The target is ribonuclease P protein component 2: MDKPRTLPPTLREKHRYIVFEIISEEPIEYEEFSKSVWLACLSFLGELKTSESEIKIIKNLFNPRTQQGVIRCRNDATEHVRAALSFITKIGEKNVIIKVLGITGTISSAKRKYLGFTDLSNFERLGEEE

The starting binder is a nanobody, numbered sequentially along its chain: QVQLAETGGGLVQPGGARTLSCAASESISGLFVMGWYRQAPGKPRELVAEIDEDGDTFYGDSLKGRFTISRDNAANTVNLQMNNLAPEDTALYYCNAAKFEEDYLRDYWGQGTQVTVSS

Here is the predicted structure of the unmutated complex.
């Protein structure tokens, strides 16, 4: 049992993990999704704010079967990125809804709580998985 | 390629305490998320604790505040202080680190250190 911190202990910038699911007519590929997210963020936030948000759509955590994945961004950008995601209603010719499943402070929480990773499958090193 | 080495395991009596340390082959200031996991025989590996580069922590639900993870940048280690140990804490304890390599978040694992709680 661990309690969350009540106040930021530092003035350093922190990151958050937005766990998402793509609800769509047909499965969306990572590259299509990534491009759409970047375009939405640029349109919604502009070039400077998008760059400062440190947005990263983590490729190896995107599951093409479940259409779930993780976006990392700065904590002060979290609400802006969520808003940008809500404006994505079409990717290519496919109607979509980007559902935010949750927002976590650690990648392990994102993986375990929302993405269904089993700890046994985590023995394999990146680049050695099939 | 990040290499992780765990130390501090061994035999401990119920109610005892122990500190595990994880040394990394790279500076831990450049590693993204570090953590400790454990696996008892016949059970799935479970999260014990994580600490990110900002110092935010997360703990597994079954630990009841008995464990504390910390970074020691001077020693280049991530440490797990374990208090009030019980037989159910007997497990192989693994250090984990995550590092961004382009758009991939890669996990690295140590070989594990055994903690055995016995009377």
């Amino acid at each position: 049992m661990d309690k969350p911190r009540t106040l930021p202990p530092t003035l350093r910038e922190k990151h958050r993990y937005i766990v998402f699911e793509i609800i769509s007519e047909e499965p969306i590929e990572y590259e299509e999704f990534s491009k759409s997210v970047w375009l939405a963020c640029l349109s919604f936030l502009g070039e400077l704010k998008t760059s400062e948000s440190e947005i990263k759509i983590i490729k190896n955590l995107f599951n093409p079967r479940t259409q779930q994945g993780v976006i990392r961004c700065r904590n002060d950008a979290t609400e802006h990125v969520r808003a940008a995601l809500s404006f994505i209603t079409k990717i290519g010719e496919k109607n979509v809804i980007i559902k935010v499943l949750g927002i976590t402070g650690t990648i392990s929480s994102a993986k375990r709580k929302y993405l269904g990773f089993t700890d046994l499958s985590n023995f394999e090193r990146l680049g050695e998985e099939e | 390629q990040v290499q992780l080495a765990e130390t501090g395991g061994g035999l401990v009596q119920p109610g005892g305490a122990r500190t595990l340390s994880c040394a990394a082959s790279e500076s831990i200031s450049g590693l993204f998320v570090m953590g400790w996991y454990r696996q008892a025989p016949g059970k799935p590996r479970e999260l014990v604790a994580e600490i990110d580069e900002d110092g935010d922590t997360f703990y597994g639900d079954s630990l009841k505040g008995r464990f504390t993870i910390s970074r020691d940048n001077a020693a280049n280690t991530v440490n797990l202080q374990m208090n009030n140990l019980a037989p159910e804490d007997t497990a192989l304890y693994y250090c984990n680190a995550a590092k961004f390599e382009e758009d991939y978040l890669r996990d690295y694992w140590g070989q594990g250190t055994q903690v055995t709680v016995s009377s």

All structures and binding outcomes here are computational predictions, and none has been measured.

## Step 1: T57E

The binder's T57, in CDR2, has no lasting contact with the target. When T57E is modeled, the complex is about as stable as before. The binder settles into a different position, but the glutamate finds no regular partner either. The starting design remains the running best.

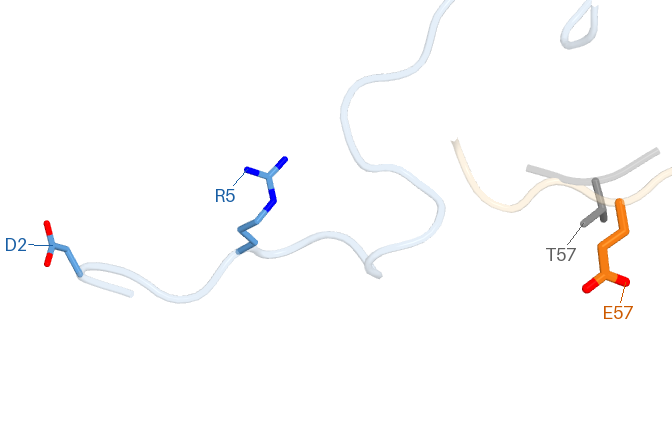
T57E is shown with target D2 and R5, the old side chain in gray, the new one in orange and target residues in blue. Only one of the repeated predictions is pictured each time, with dashes for its possible hydrogen bonds; a bond that most other predictions lack is treated as absent in the text.

## Step 2: D103W

In CDR3, D103 makes a backbone-to-backbone hydrogen bond with target K59. According to the prediction, D103W makes the binder far worse at holding the target, and it is dropped. No reliable binding arrangement emerges. Although the bond uses only main-chain atoms, a bulky indole may keep the loop from lying where it can form.

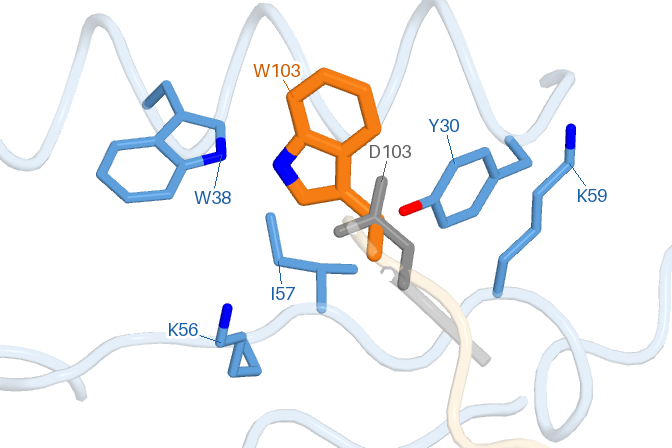
D103W is shown with target Y30, W38, K56, I57 and K59.

## Step 3: R106D

R106, also in CDR3, has no regular partner on the target. Should R106D be made, recognition is predicted to deteriorate, so arginine stays. The model cannot place this variant with confidence. No lost contact explains the result, though reversing the charge may unsettle a loop already carrying E101, E102, D103 and D107.

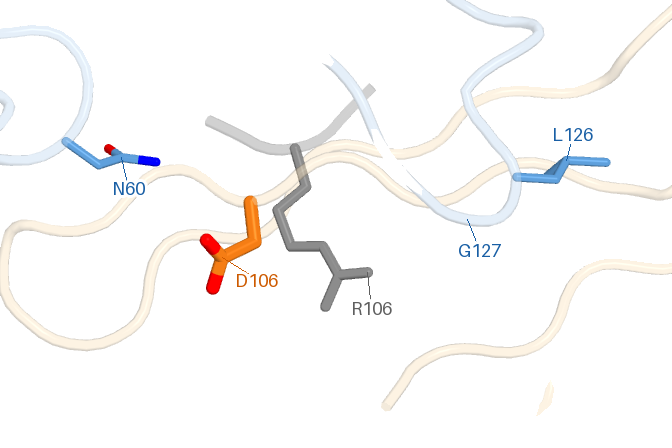
R106D is shown with target N60, L126 and G127.

## Step 4: E50L

The binder's E50, in CDR2, rests against target S108 and hydrogen-bonds to it. Looking at E50L, the predicted binding verdict is strongly unfavorable, and the mutation is discarded. The variant has no dependable docking position. Leucine's side chain cannot form hydrogen bonds, so it probably leaves a polar site on the target unsatisfied.

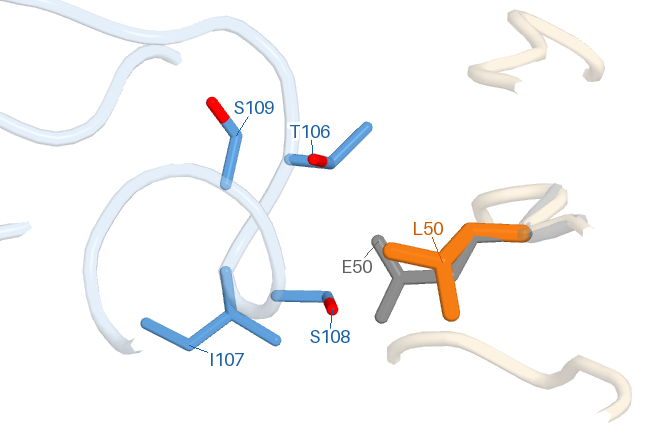
E50L is overlaid on the earlier design's pose, with target T106, I107, S108 and S109.

## Step 5: F58D

F58, in CDR2, lies against target R112. When F58D is modeled, the complex is greatly stabilized, and this variant becomes the running best. The binder repositions, and the aspartate hydrogen-bonds to target T106, S108 and the backbone of S109, fitting closely against S108.

These residues lie at the start of a target helix, where hydroxyls and exposed backbone NH groups can donate hydrogen bonds. A carboxylate likely suits this site much better than a phenyl ring, although the new orientation may also contribute.

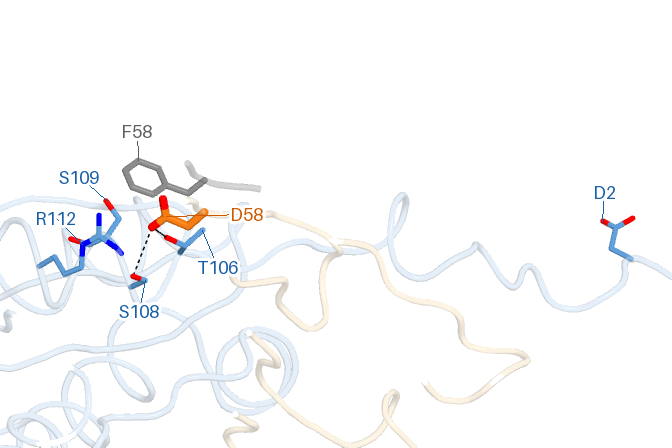
F58D is shown with target D2, T106, S108, S109 and R112.

## Step 6: D54Q

In the running best, CDR2 residue D54 sits against target K14 and hydrogen-bonds to both the backbone and side chain of H15. According to the prediction, D54Q makes the binder much worse at holding the target, and it is rejected.

Glutamine gives up these contacts and leans on target E13. Elsewhere, binder D58 gains contact with target T106, but binder F32 loses target I107, and a salt bridge from binder D103 to target K56 breaks. Either the added length or the missing charge could be responsible.

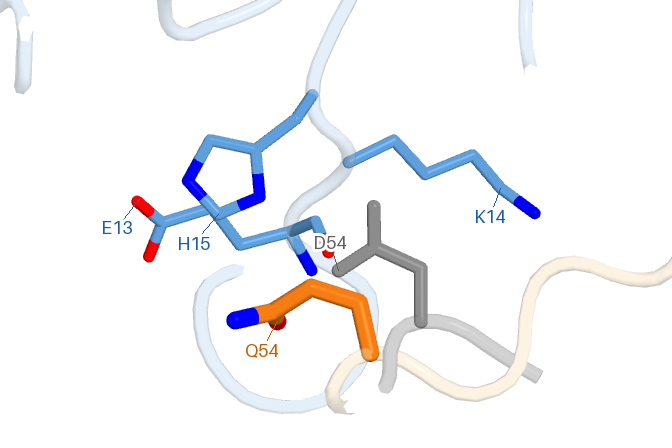
D54Q is shown with target E13, K14 and H15.

## Step 7: R106K

The binder's R106 still forms no persistent contact with the target. Should R106K be made, recognition is expected to continue essentially unaltered, and the running best stands. Lysine is equally unengaged. Beside the aspartate result, this suggests that charge matters more here than the shape of the side chain.

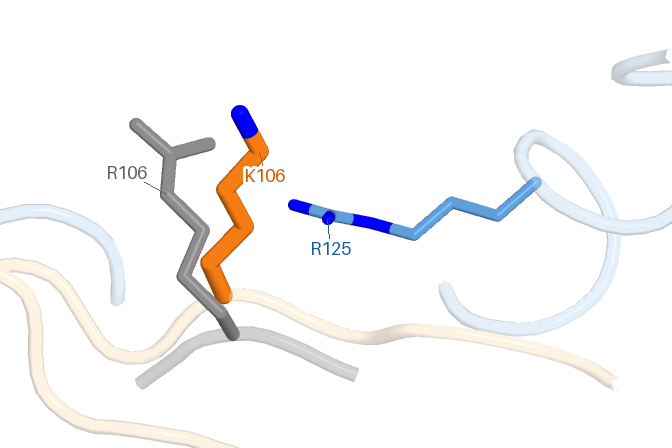
R106K is shown with target R125.

## Step 8: L105D

L105, in CDR3, hydrogen-bonds through its backbone to target N60. Looking at L105D, the computed verdict on binding is very unfavorable, so leucine is retained. The model finds no convincing placement for the variant. Aspartate has the same backbone atoms, so the contact alone does not explain the loss; leucine's hydrophobic side chain may help hold the loop in shape.

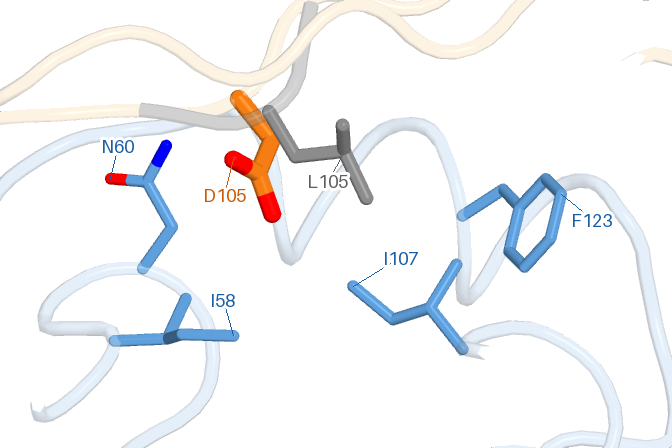
L105D is shown with target I58, N60, I107 and F123.

## Step 9: D54E

D54E lengthens the binder's aspartate beside target K14 and H15 while preserving its charge. When this mutation is modeled, the complex is sharply destabilized, and D54 stays.

Glutamate touches target R12 and K14 and still bonds to the H15 side chain, but the bond to the H15 backbone disappears, as does the bridge from binder D103 to target K56. Glutamine and glutamate both add a methylene and both lose that backbone bond, which points to aspartate's short reach as the requirement.

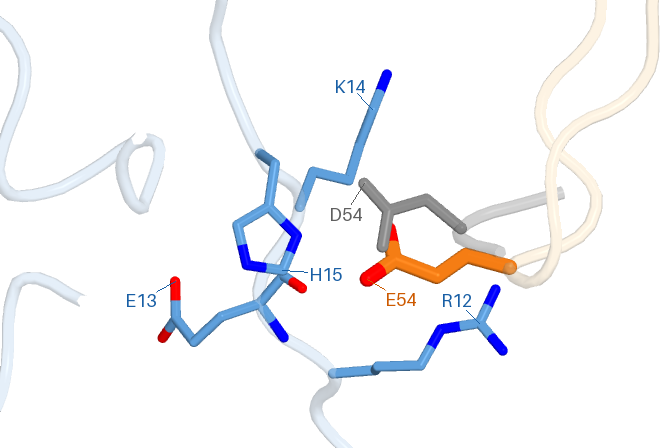
D54E is shown with target R12, E13, K14 and H15.

## Step 10: Y104D

Y104, in CDR3, lies across target K59 and N60. According to the prediction, Y104D leaves the binder about equally good at holding the target, and it is not adopted. Aspartate loses K59 but stays against N60 and hydrogen-bonds to its backbone. The new polar contact may offset the loss of the ring.

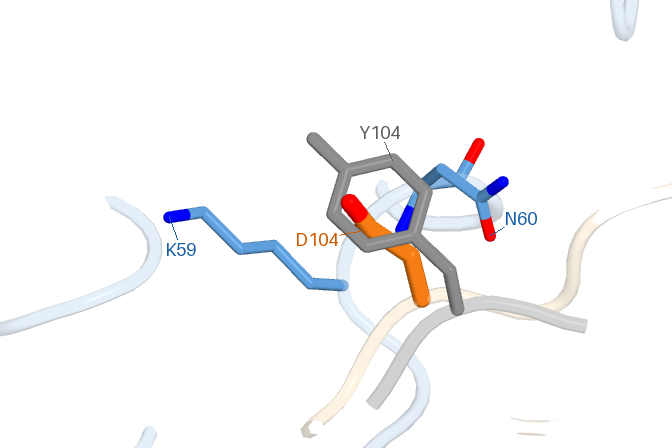
Y104D is shown with target K59 and N60.

## Step 11: Y104F

Y104F removes only the hydroxyl from the binder ring that meets target K59 and N60. Should it be made, predicted recognition will stay much the same, so tyrosine remains. Phenylalanine covers the same target residues. With aspartate also accepted, neither hydroxyl nor ring appears essential.

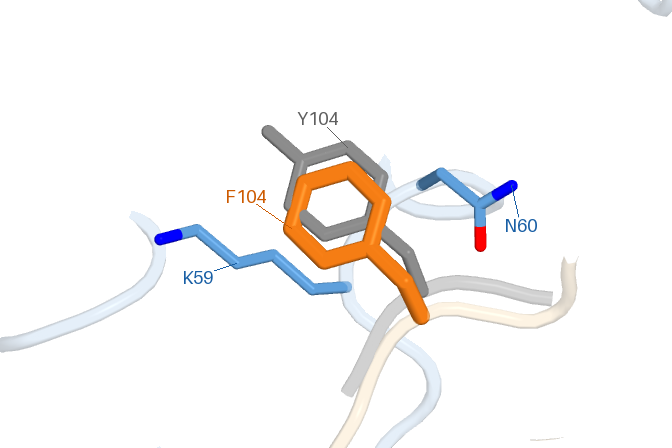
Y104F is shown with target K59 and N60.

## Step 12: E102P

The backbone of CDR3 residue E102 hydrogen-bonds to target K56. Looking at E102P, the modeled binding verdict is markedly unfavorable, and the mutation is set aside.

Proline makes no lasting contact, and the neighboring D103 loses its salt bridge to target K56, although binder D58 gains contact with target T106. Proline lacks a backbone NH and restricts the chain's angles, either of which could spoil the loop's alignment with the target.

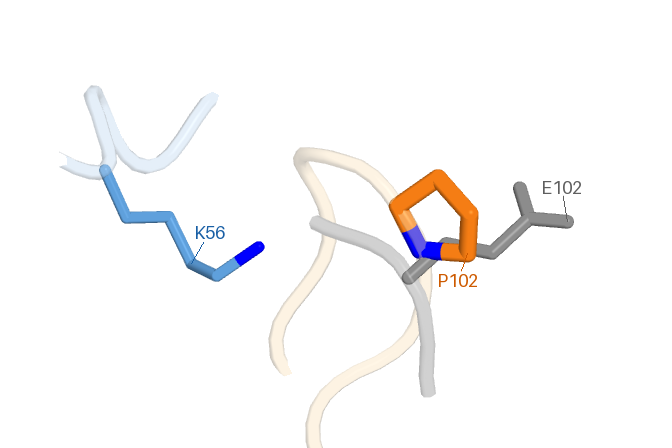
E102P is shown with target K56.

## Step 13: F32N

F32, in CDR1, nestles against target Y17, R72 and I107. When F32N is modeled, the complex is stabilized, and this design, which also carries F58D, becomes the running best.

Asparagine only grazes target R72. Binder D58 gains a hydrogen bond to target S109, while the bridge from binder D103 to target K56 is lost, so that bridge seems dispensable. The contacts do not fully explain the gain; removing the ring may let CDR2 seat more comfortably.

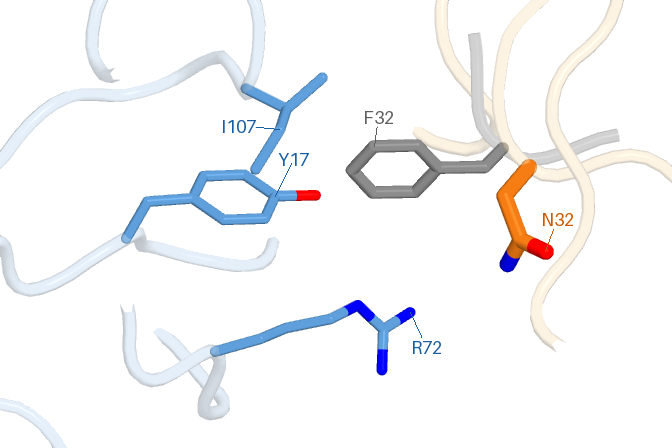
F32N is shown with target Y17, R72 and I107.

## Step 14: D58E

In the new running best, D58 hydrogen-bonds to target S109. According to the prediction, D58E makes the binder neither better nor worse at holding the target, and aspartate is kept.

Glutamate bonds to target T106 and S109 and reaches R112 to form a salt bridge. However, binder L47 loses target R112, and binder E50 loses its hold on target S108. Gains and losses appear to cancel, so a carboxylate of either length serves here.

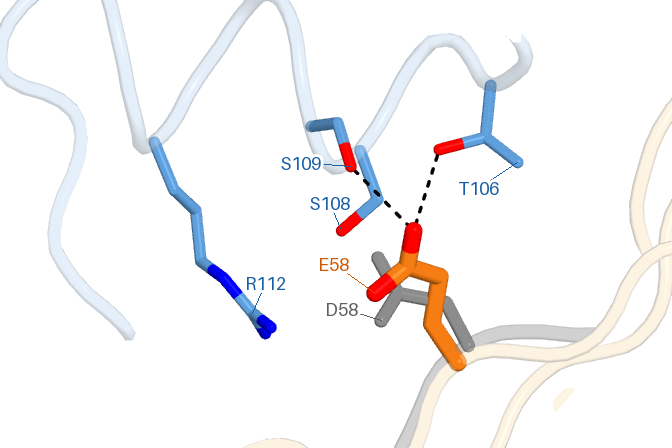
D58E is shown with target T106, S108, S109 and R112.

## Step 15: F100W

F100, in CDR3, fits against target K56, I58 and R72. Should F100W be made, recognition is predicted to deteriorate, so phenylalanine stays. Tryptophan meets the same residues, and the binder's framework Y37 and R45 newly touch target L120. The contacts show no obvious penalty, but the larger ring may fit the site less well.

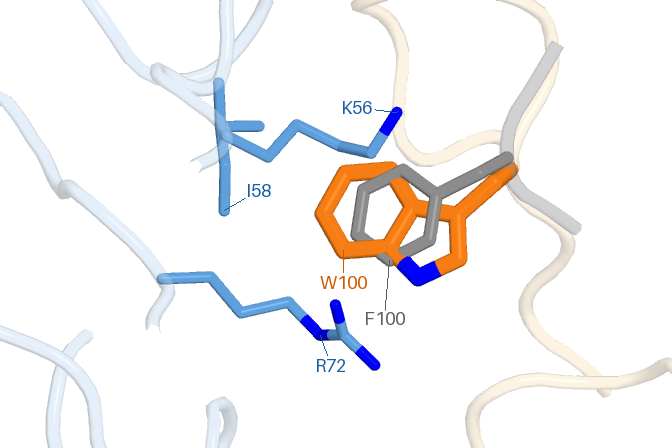
F100W is shown with target K56, I58 and R72.

## Step 16: R106K

R106K is now applied with F32N present, where the binder's arginine again has no stable partner. The predicted binding verdict is neutral, and the running best is unchanged. Lysine also stays clear of the target, consistent with either positive side chain being adequate.

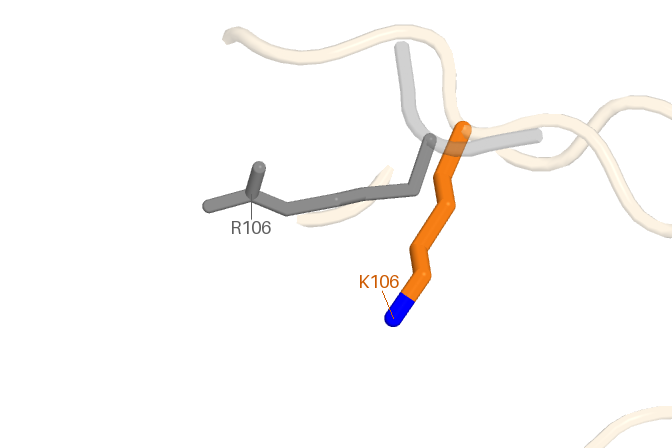
R106K is shown with no target residue close enough to be drawn.

## Step 17: D56N

D56, in CDR2, touches target K14 and forms a salt bridge with it. When D56N is modeled, the stability of the complex is largely unaffected, and the mutation is not carried forward.

Asparagine instead contacts target T106 and hydrogen-bonds to the backbone of G105. Meanwhile, binder E50 and D58 lose their bonds to the target's S108 backbone and S109, respectively. The new contacts apparently compensate, making the K14 salt bridge replaceable.

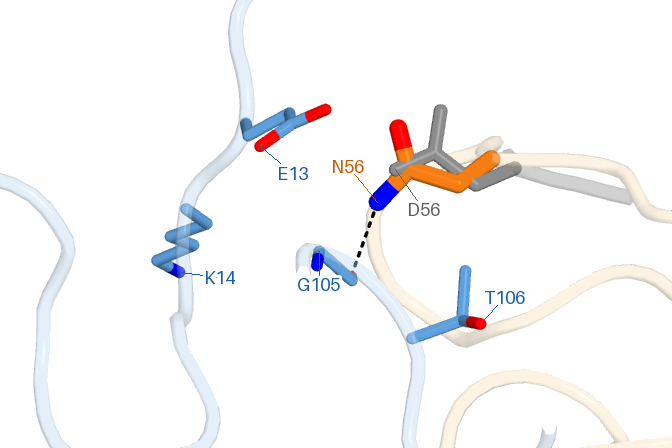
D56N is shown with target E13, K14, G105 and T106.

## Step 18: E50L

E50L is now applied with F32N/F58D present, where the binder's glutamate adjoins target S108 and bonds to its backbone. According to the prediction, the mutation makes the binder far worse at holding the target, and it is rejected.

Leucine still touches S108, but the hydrogen bond is gone and the binder reorients, its L47 leaving target R112 as its Y37 meets target L120. The loss in both backgrounds suggests that this position needs to accept a hydrogen bond.

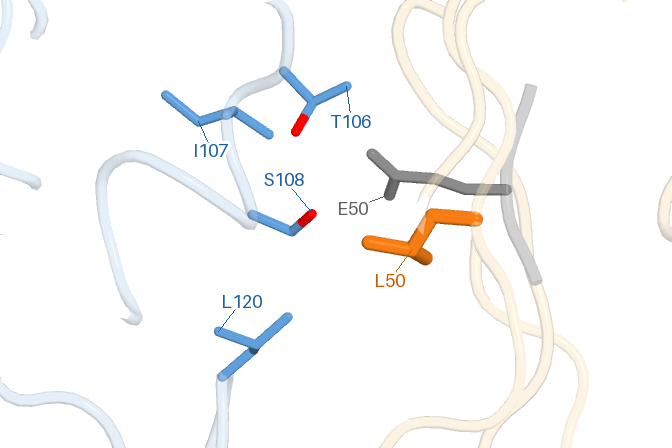
E50L is shown with target T106, I107, S108 and L120.

## The resulting design

The best design overall carries F32N/F58D. It is predicted to bind far better than the start, with moderate confidence in the modeled interface.

Its sequence is: QVQLAETGGGLVQPGGARTLSCAASESISGLNVMGWYRQAPGKPRELVAEIDEDGDTDYGDSLKGRFTISRDNAANTVNLQMNNLAPEDTALYYCNAAKFEEDYLRDYWGQGTQVTVSS

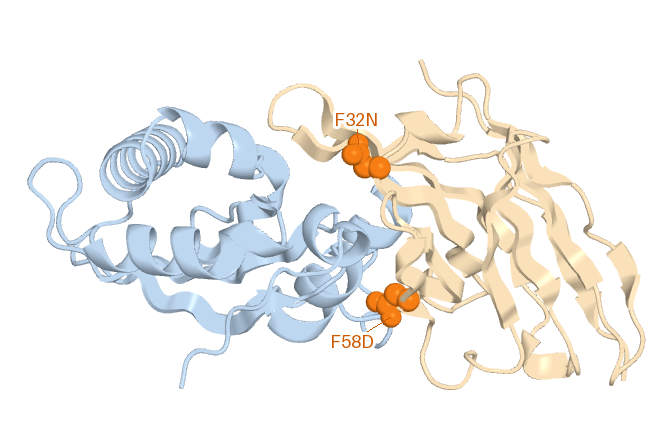
The final complex shows the target in pale blue, the binder in pale orange and the side chains changed by F32N/F58D as orange spheres.

## What the target asks of a binder

In CDR2, the predictions favor acidic side chains that accept hydrogen bonds: glutamate at 50 for target S108, the short aspartate at 54 for target K14 and H15, and aspartate or glutamate at 58 for the helix start around target S109. Position 56 accepts aspartate or asparagine. Salt bridges from binder E53 to target R72 and from binder D61 to target R112 also appear in the model, but their importance is untested.

In CDR3, the predictions favor phenylalanine at 100 and a loop whose backbone at E102, D103 and L105 can bond to target K56, K59 and N60. Position 104 is tolerant, while 106 does better with a positive charge than a negative one. In CDR1, the small, polar asparagine is preferred to phenylalanine at 32, despite touching less of the target.

The changes the predictions advise against are leucine at 50, a longer side chain at 54, tryptophan at 100 or 103, proline at 102, and aspartate at 105 or 106.